# Fitting an antibody to the active-site face of thioredoxin

One face of bacterial thioredoxin poses a problem of mixed chemistry. An exposed tryptophan and a methionine offer nonpolar surface, but acidic and basic side chains lie close beside them. A binder has to cover the oily parts while leaving the charges with either partners or water.

Target sequence: MNKSFEDLIRESEQPVLVDFWAEWCGACRMMYPVIRQIAATYKGRLITIKINVDRKPVIATQYQIAGIPTVMLFHRGKVMMRLSGVRSFDALRRELEKHLPLSSV

Starting antibody Fv: VH: QVQLVQSGAEVKKPGASVKLSCKASGYTSTSGLIHWVRQAPGQSLEWLGWITMDYDKKQYSQKFQDRVTITRDTSARTSYMELSSLRSGDTAVYFCARRGSDDPDSSLDYWGKGTLVTVSS VL: DIQMTQSPDSLAVSLGERATINCKSSQSLSLGDTGLNDLAWYQQKPGQPPKVLIYWGSNRASGVPDRFSASGSGTDFTLTISSLQAADVAVYYCHQDLTYPITFGQGTKVEIK

The two are predicted to dock like this:
């Protein structure tokens, strides 16, 4: 709960999916239900968080977020995946499955 | 229930300024955007800009950026829009509007009743 | 800027008949592979602010009667009122907020014939 973003990314046993967005971003609004559905589908296997690039500009700059929406997958401090632009649930799920650990049972 | 309560009608002369207010009431999050939109008599809607209510971001229409100023008083849950150097073409009803929740949702569900600004010599 | 052009400018329809309003955007409003479009339809009655009817191109807003429906994709969009009622006399606007400035069509006035 009190962990910084960097602590979460580095220390989490589960992969962390990050949705970079802002209130003014029309396309980002379409990602909200997609990310919600991903969170529900992968409960217990994936942590999902949203980073508002206007509220957290240092994080956005650190990861070179040039456009939004951008979705990134982190595990143990390593960037596993980066996707720019809107994705459907099926498209995002397909990309996640390429990078999620298969050892969870 | 969220309501956007706007200030009363204004009559101005060319060259003057007008400052309009829009107060959010009801139990809802103040995060998200307040949009300002105007409508000249018999015309379509024209976007002027937006402001965030709980942090410091705004964007103005390029057409109006030299004359419009949008501000907020977060504790009063009020946004203000000021338009300077008024001309007769600025006669319009000025609306404020926002989405129905603080999550990114695609609809502007809540509109103020609008404030008529009349610019006449 | 994305220009939004509606047709017709006005439309007279008998009570109970179908009303059809078209909207074209100067650029695609499609978002990725989602099947969704950043296009909304608003209804405005005299002396009132606009009221949202349709969002994301085809999703009916809460409380909107099912006689209102919308379709289209990319640059071509349609709002349909399947059986016009007296309460539907209004001006209708299409609207995009994919890019700033957000823009509206010029409006379509719907009247009873």
């Amino acid at each position: 709960m009190n962990k910084s973003f960097e602590d979460l990314i580095r220390e989490s046993e589960q992969p962390v999916l990050v949705d970079f967005w802002a209130e003014w971003c029309g396309a980002c609004r379409m990602m909200y239900p997609v990310i919600r559905q991903i969170a529900a589908t992968y409960k217990g296997r994936l942590i999902t968080i949203k980073i508002n690039v206007d509220r957290k500009p240092v994080i956005a700059t650190q990861y070179q977020i040039a456009g939004i929406p951008t979705v990134m997958l982190f595990h143990r401090g390593k960037v596993m995946m980066r996707l720019s632009g809107v994705r459907s649930f099926d498209a995002l799920r397909r990309e996640l499955e390429k990078h999620l650990p298969l050892s969870s049972v | 229930q969220v309501q956007l309560v706007q200030s009363g009608a204004e009559v101005k002369k060319p060259g003057a300024s007008v400052k309009l207010s829009c107060k959010a009431s009801g139990y809802t999050s103040t995060s998200g955007l307040i949009h300002w939109v105007r409508q000249a008599p018999g015309q379509s809607l024209e976007w002027l800009g937006w402001i965030t209510m709980d942090y410091d971001k705004k964007q103005y229409s390029q057409k109006f950026q030299d004359r419009v100023t949008i501000t907020r008083d977060t504790s009063a849950r009020t946004s203000y829009m000021e338009l300077s150097s008024l001309r007769s073409g600025d006669t319009a009803v000025y609306f404020c509007a926002r989405r129905g929740s603080d999550d990114p949702d695609s609809s502007l569900d809540y509109w103020g009743k609008g404030t008529l600004v009349t610019v006449s010599s | 800027d994305i220009q939004m052009t509606q047709s017709p400018d006005s439309l007279a329809v008998s009570l109970g008949e179908r009303a059809t309003i078209n909207c074209k955007s100067s650029q695609s409003l499609s978002l990725g592979d989602t099947g969704l479009n950043d296009l909304a339809w608003y209804q405005q009655k005299p002396g009132q602010p606009p009221k949202v009817l349709i969002y994301w191109g085809s999703n009916r807003a809460s409380g909107v009667p099912d006689r209102f429906s919308a379709s289209g994709s990319g640059t071509d969009f349609t709002l349909t009122i399947s059986s016009l009622q007296a309460a539907d006399v209004a001006v209708y606007y299409c609207h995009q907020d994919l890019t700033y400035p957000i823009t509206f069509g010029q409006g379509t006035k719907v009247e009873i014939k």

The structures and binding effects described here may be plausible, but all are computed predictions, not measurements. Numbering runs sequentially along each chain, without an antibody numbering scheme. Binder residues are marked HC (heavy chain) or LC (light chain), and unmarked residues belong to the target. Each mutant is built on, and compared with, the incumbent, the best design so far.

## The Arg55 rim and the Met30 patch

HC D54Y with LC L36M is predicted to diminish binding sharply. In the starting design, HC Asp54 forms a salt bridge with Arg55 and LC Leu36 rests against Met30. Tyrosine cannot supply that charge, and methionine is more flexible than leucine. The mutant cannot be placed reliably on the target, and either replacement could be responsible.

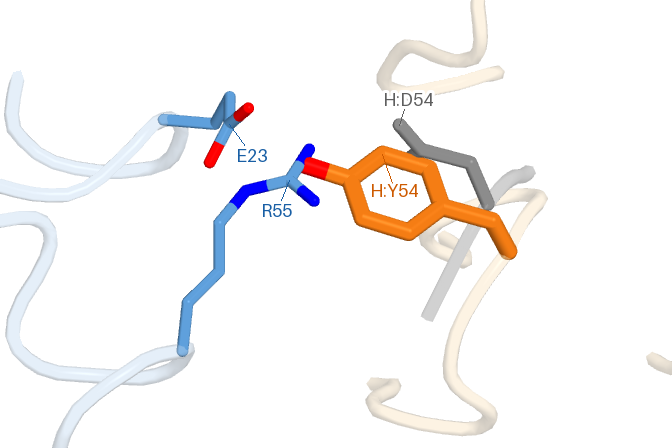
HC D54Y near Glu23 and Arg55, overlaid on the incumbent's pose, with the old side chain gray, the new one orange and target residues blue. These views use one predicted model apiece and draw its polar contacts as dashes; the description keeps to bonds found in a majority of the models.

HC S101F with LC N37S is superior by the score and becomes the incumbent. Neither position holds a steady target contact before or after. Backbone hydrogen bonds appear elsewhere, from HC Gly32 to Glu23 and from HC Gly100 to Arg29. The loops may settle differently, but the contacts do not show which replacement matters.

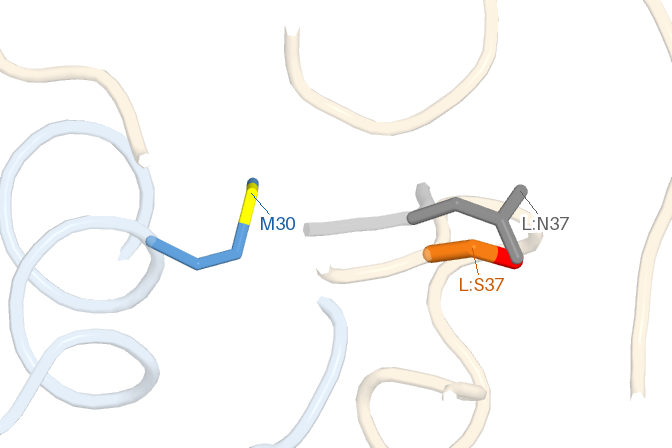
LC N37S, shown with Met30.

LC D38L is predicted to boost binding and is carried forward. The aspartate only grazes Gly26 and Ala27, whereas leucine packs against both and reaches Met30. This nonpolar patch offers a carboxylate little in return for shedding water, so a hydrocarbon probably suits it better. LC Trp56 also gains contact with Arg29, while HC Asp105 loses a backbone hydrogen bond to that residue and LC Thr34 leaves Ser88.

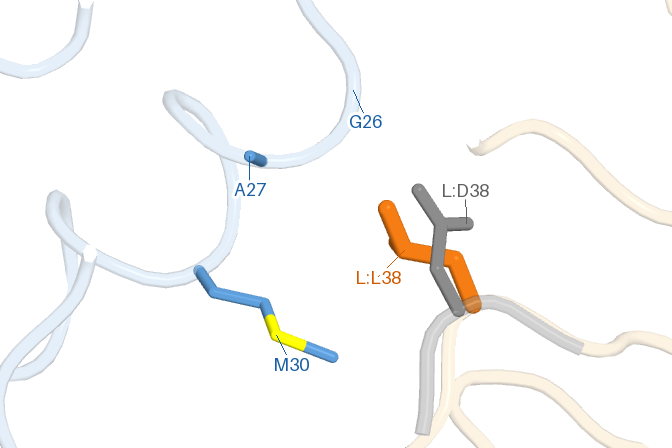
LC D38L beside Gly26, Ala27 and Met30.

## Around Trp24 and Ala27

Pairing HC L33R with LC T34D gives a mutant far inferior by the score. HC Leu33 lies against Glu23 and Trp24 in the incumbent, and LC Thr34 against Val86. Both replacements bring charge to packing positions, a plausible cost, but no dependable pose emerges to distinguish their effects.

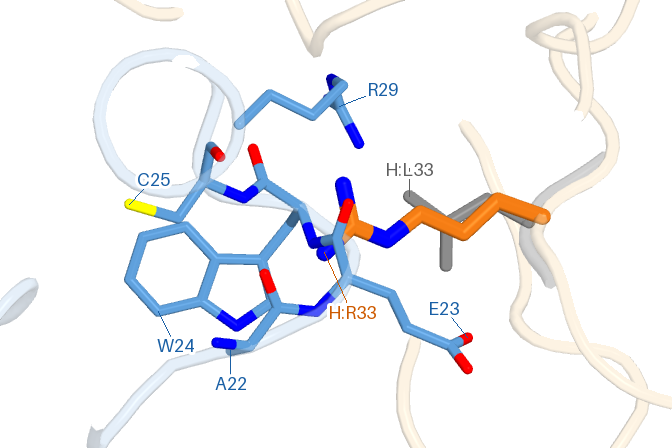
HC L33R overlaid on the incumbent's pose, near Glu23, Trp24 and Arg29.

HC L33V alone is predicted to diminish binding. Valine, one carbon shorter, keeps the contact with Glu23 but loses Trp24. New hydrogen bonds from HC Tyr55 to Glu23 and the target's Asp54 apparently fail to compensate, which suggests that reaching the tryptophan matters.

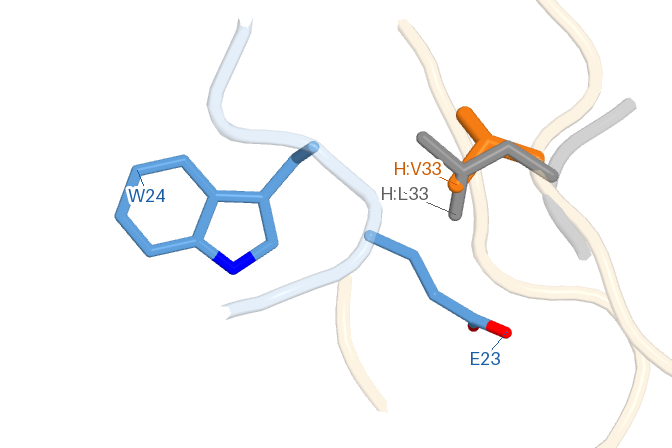
HC L33V beside Glu23 and Trp24.

With LC L38T, the design is inferior by the score. Threonine still touches Met30 but gives up the leucine's packing on Gly26 and Ala27. Like aspartate, it is probably too short and polar to cover the whole patch.

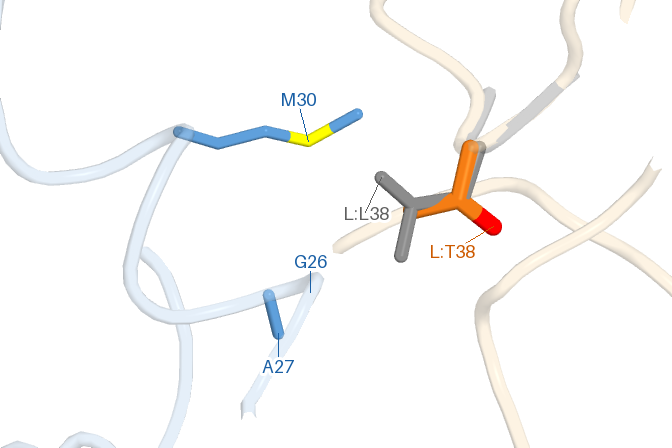
LC L38T with Gly26, Ala27 and Met30.

HC L33W is predicted to diminish binding greatly. The leucine's fit against Glu23 and Trp24 gives way to a complex with no reliable arrangement. An indole ring may simply be too large here. Taken with valine, this implies that the position needs the right size as well as nonpolar character.

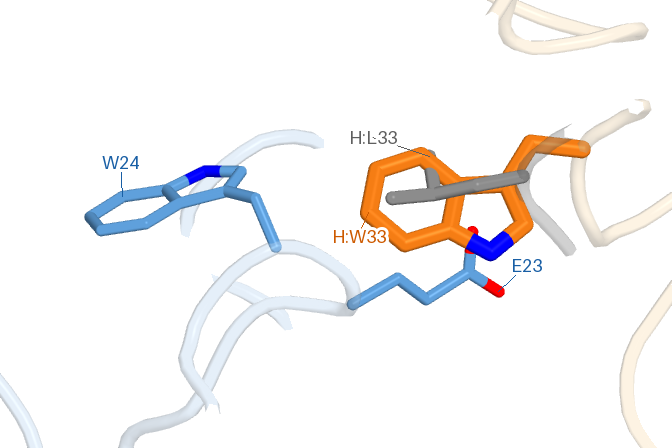
HC L33W overlaid on the incumbent's pose, next to Glu23 and Trp24.

## Arg29 and the flanking loops

The combination of HC D102I and LC D97N is far inferior by the score. HC Asp102 has no steady contact, and isoleucine merely brushes Arg29. LC Asp97 forms a salt bridge with Arg29, whereas neutral asparagine only skims Gly26. LC Trp56 also loses its packing on Arg29 and Pro33. The missing charge pair is a likely cost, though it is not tested alone.

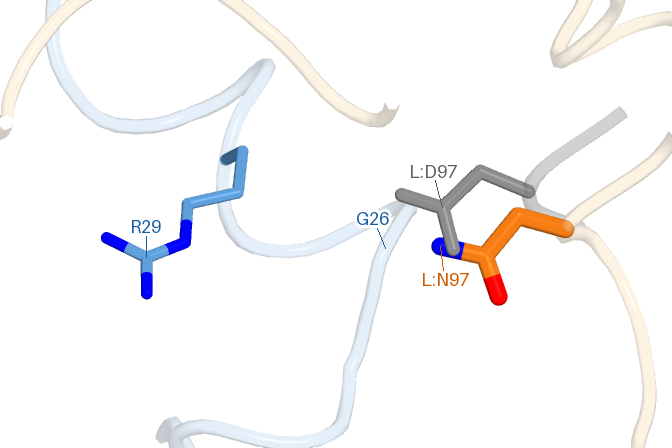
LC D97N near Gly26 and Arg29.

HC G32L together with LC T34S is predicted to diminish binding by a wide margin. HC Gly32 lightly touches Glu23, but leucine finds no lasting contact. Serine lacks the methyl group of LC Thr34 and trades its packing on Val86 for glancing contacts with Met30, Val86 and Ser88. Lost packing or a loop that needs glycine's flexibility could each account for the result.

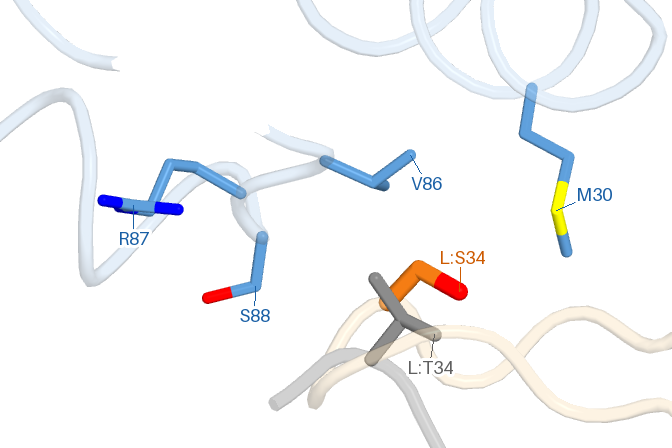
LC T34S among Met30, Val86, Arg87 and Ser88.

For HC Y55R with LC S37K, the prediction is greatly diminished binding. HC Tyr55 packs against the target's Asp54 and Arg55, while LC Ser37 sits at the edge of Met30. The mutant adds positive charge near both an arginine and a nonpolar side chain, and it removes an aromatic ring. With no trustworthy pose, these remain possible explanations only.

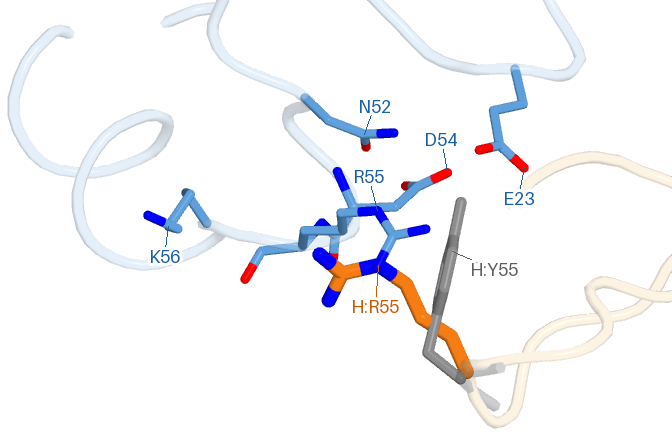
HC Y55R overlaid on the incumbent's pose, near the target's Glu23, Asn52, Asp54, Arg55 and Lys56.

HC R99D with LC D33T is inferior by the score. HC Arg99 packs against Arg29 despite their like charges, and aspartate turns this into a salt bridge. Meanwhile, LC Asp33's hydrogen bonds to Ser88, including its backbone, are lost, and threonine only grazes Val86 and Arg87. The new charge pair evidently does not outweigh the other changes, although its own effect is unknown.

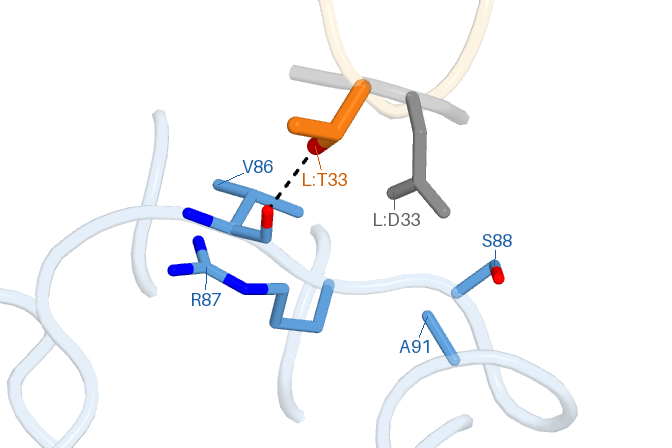
LC D33T near Val86, Arg87, Ser88 and Ala91.

## CDR-L1 and the heavy-chain margins

HC D102E with LC L31A is predicted to boost binding, and this mutant becomes the incumbent. Neither acid at HC 102 steadily contacts the target. LC Leu31 touches Ala27, Met30 and Val86, while alanine keeps only Met30. Elsewhere, HC Tyr55 gains packing and a hydrogen bond with Glu23, though HC Asp54 comes near that like charge. A smaller side chain might let the antibody sit better, but the same HC Tyr55 contacts occur in inferior mutants, so the gain is not clearly explained.

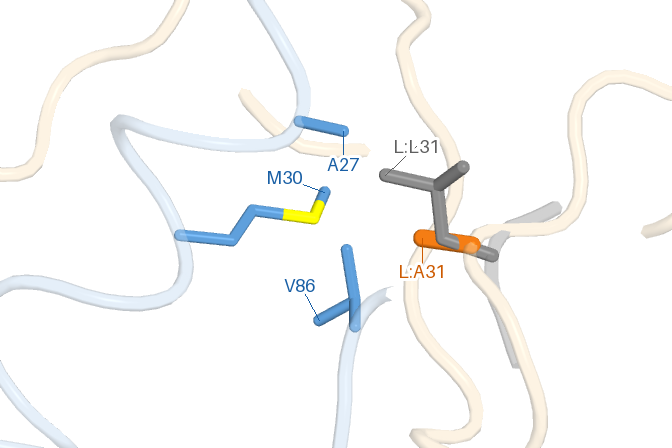
LC L31A beside Ala27, Met30 and Val86.

HC S31E with HC G100V leaves the score about level. Glutamate brushes Arg55 where serine has no steady contact, and valine touches Arg29 as lightly as glycine does. HC Phe101 now packs against Trp21, Glu23 and Cys28, yet the added contact brings no net advantage, and the incumbent stays.

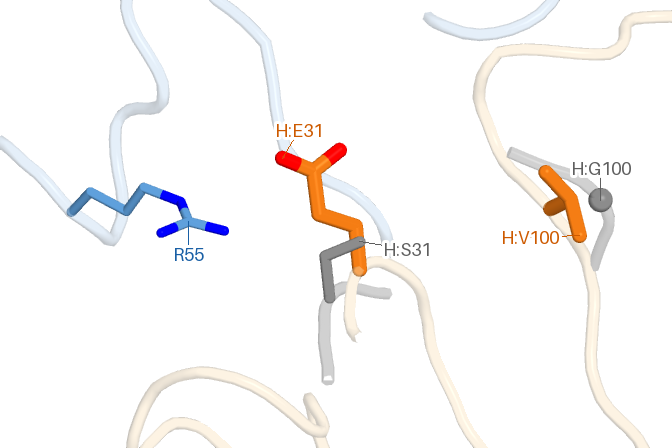
The HC G100V and HC S31E mutant, shown with Arg55.

HC K57Y with HC D105Q is predicted to diminish binding substantially. Tyrosine packs on the target's Asp54 as lysine does, but offers the acid no positive charge. Glutamine hydrogen-bonds to Arg29 in place of HC Asp105's backbone bond, and removes a negative charge near it. HC Tyr55 also loses its hold on Glu23. Poorer charge matching is plausible, but neither replacement can be singled out.

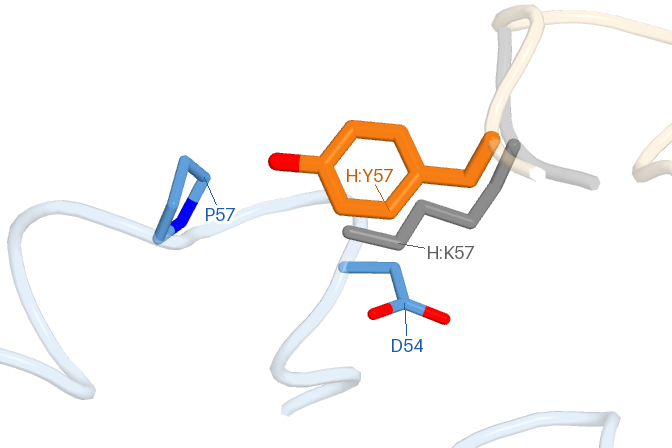
HC K57Y near the target's Asp54 and Pro57.

HC S31E by itself is predicted to leave binding essentially unchanged and is not kept. Glutamate again just reaches Arg55, which serine does not, without forming a salt bridge. So loose an encounter probably adds little, and the result suggests that HC G100V is roughly neutral too.

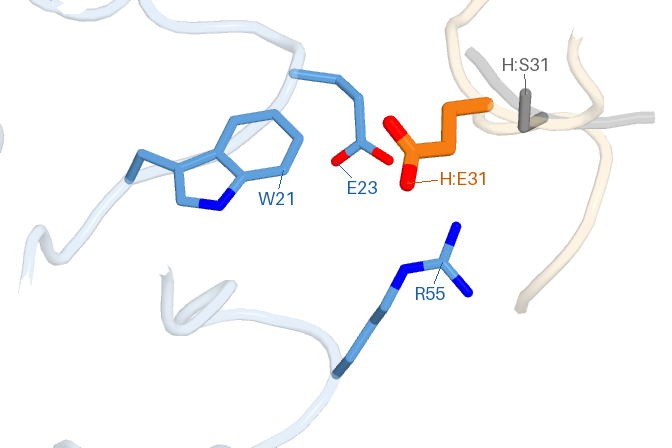
HC S31E near Trp21, Glu23 and Arg55.

LC S37A is about even with the incumbent by the score and is not adopted. Serine and alanine both skim Met30, so the hydroxyl appears dispensable.

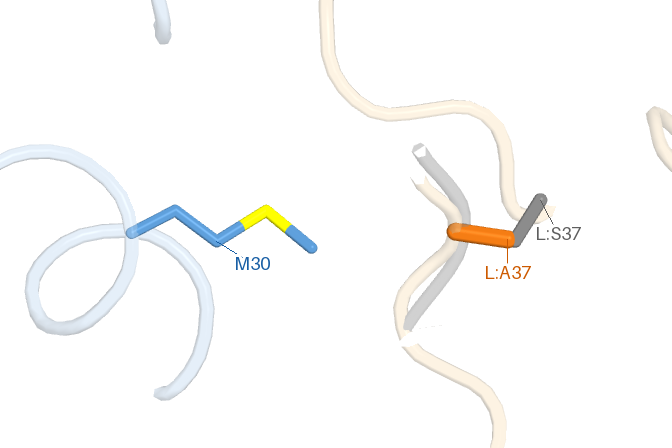
LC S37A beside Met30.

## The whole interface

The best design carries HC S101F and D102E with LC L31A, N37S and D38L. It is far superior to the start by the score, and its interface is modelled with confidence.

Final sequence: VH: QVQLVQSGAEVKKPGASVKLSCKASGYTSTSGLIHWVRQAPGQSLEWLGWITMDYDKKQYSQKFQDRVTITRDTSARTSYMELSSLRSGDTAVYFCARRGFEDPDSSLDYWGKGTLVTVSS VL: DIQMTQSPDSLAVSLGERATINCKSSQSLSAGDTGLSLLAWYQQKPGQPPKVLIYWGSNRASGVPDRFSASGSGTDFTLTISSLQAADVAVYYCHQDLTYPITFGQGTKVEIK

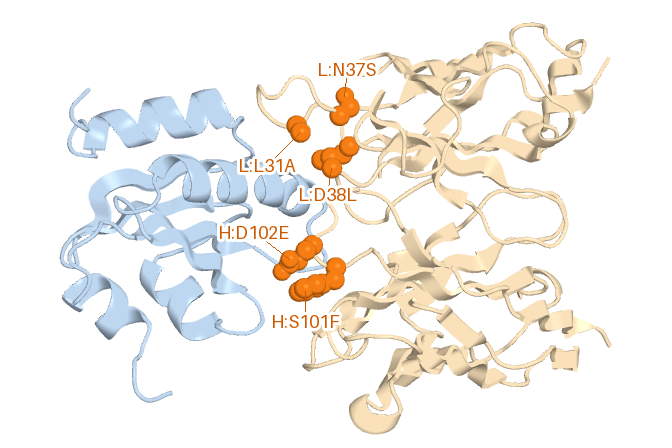
The final complex, with the target pale blue, the binder pale orange and side chains that differ from the start as orange spheres.

The predictions favor well-fitted nonpolar cover at two places. Trp24 is met by HC Leu33, HC Trp50 and LC Tyr100, which also hydrogen-bonds to its backbone. The Gly26, Ala27 and Met30 patch takes LC Leu38, with LC Ala31, LC Leu36 and LC Trp56 also resting on Met30. The clearest evidence supports leucine at both HC 33 and LC 38. Smaller or much bulkier residues are disfavored at the first, and short polar or acidic ones at the second. At LC 37, a small residue suffices.

Around these patches, the predictions favor retaining the charged and hydrogen-bonding groups, though this rests on paired replacements. HC Asp54 pairs with Arg55, HC Tyr55 bonds to Glu23, HC Lys57 lies against the target's Asp54, and HC Asp105 and LC Asp97 are best kept as acids near Arg29. Mutants that remove these groups or put new charge at packing positions are predicted to bind less well, and an extra salt bridge or more contact is no guarantee of a gain.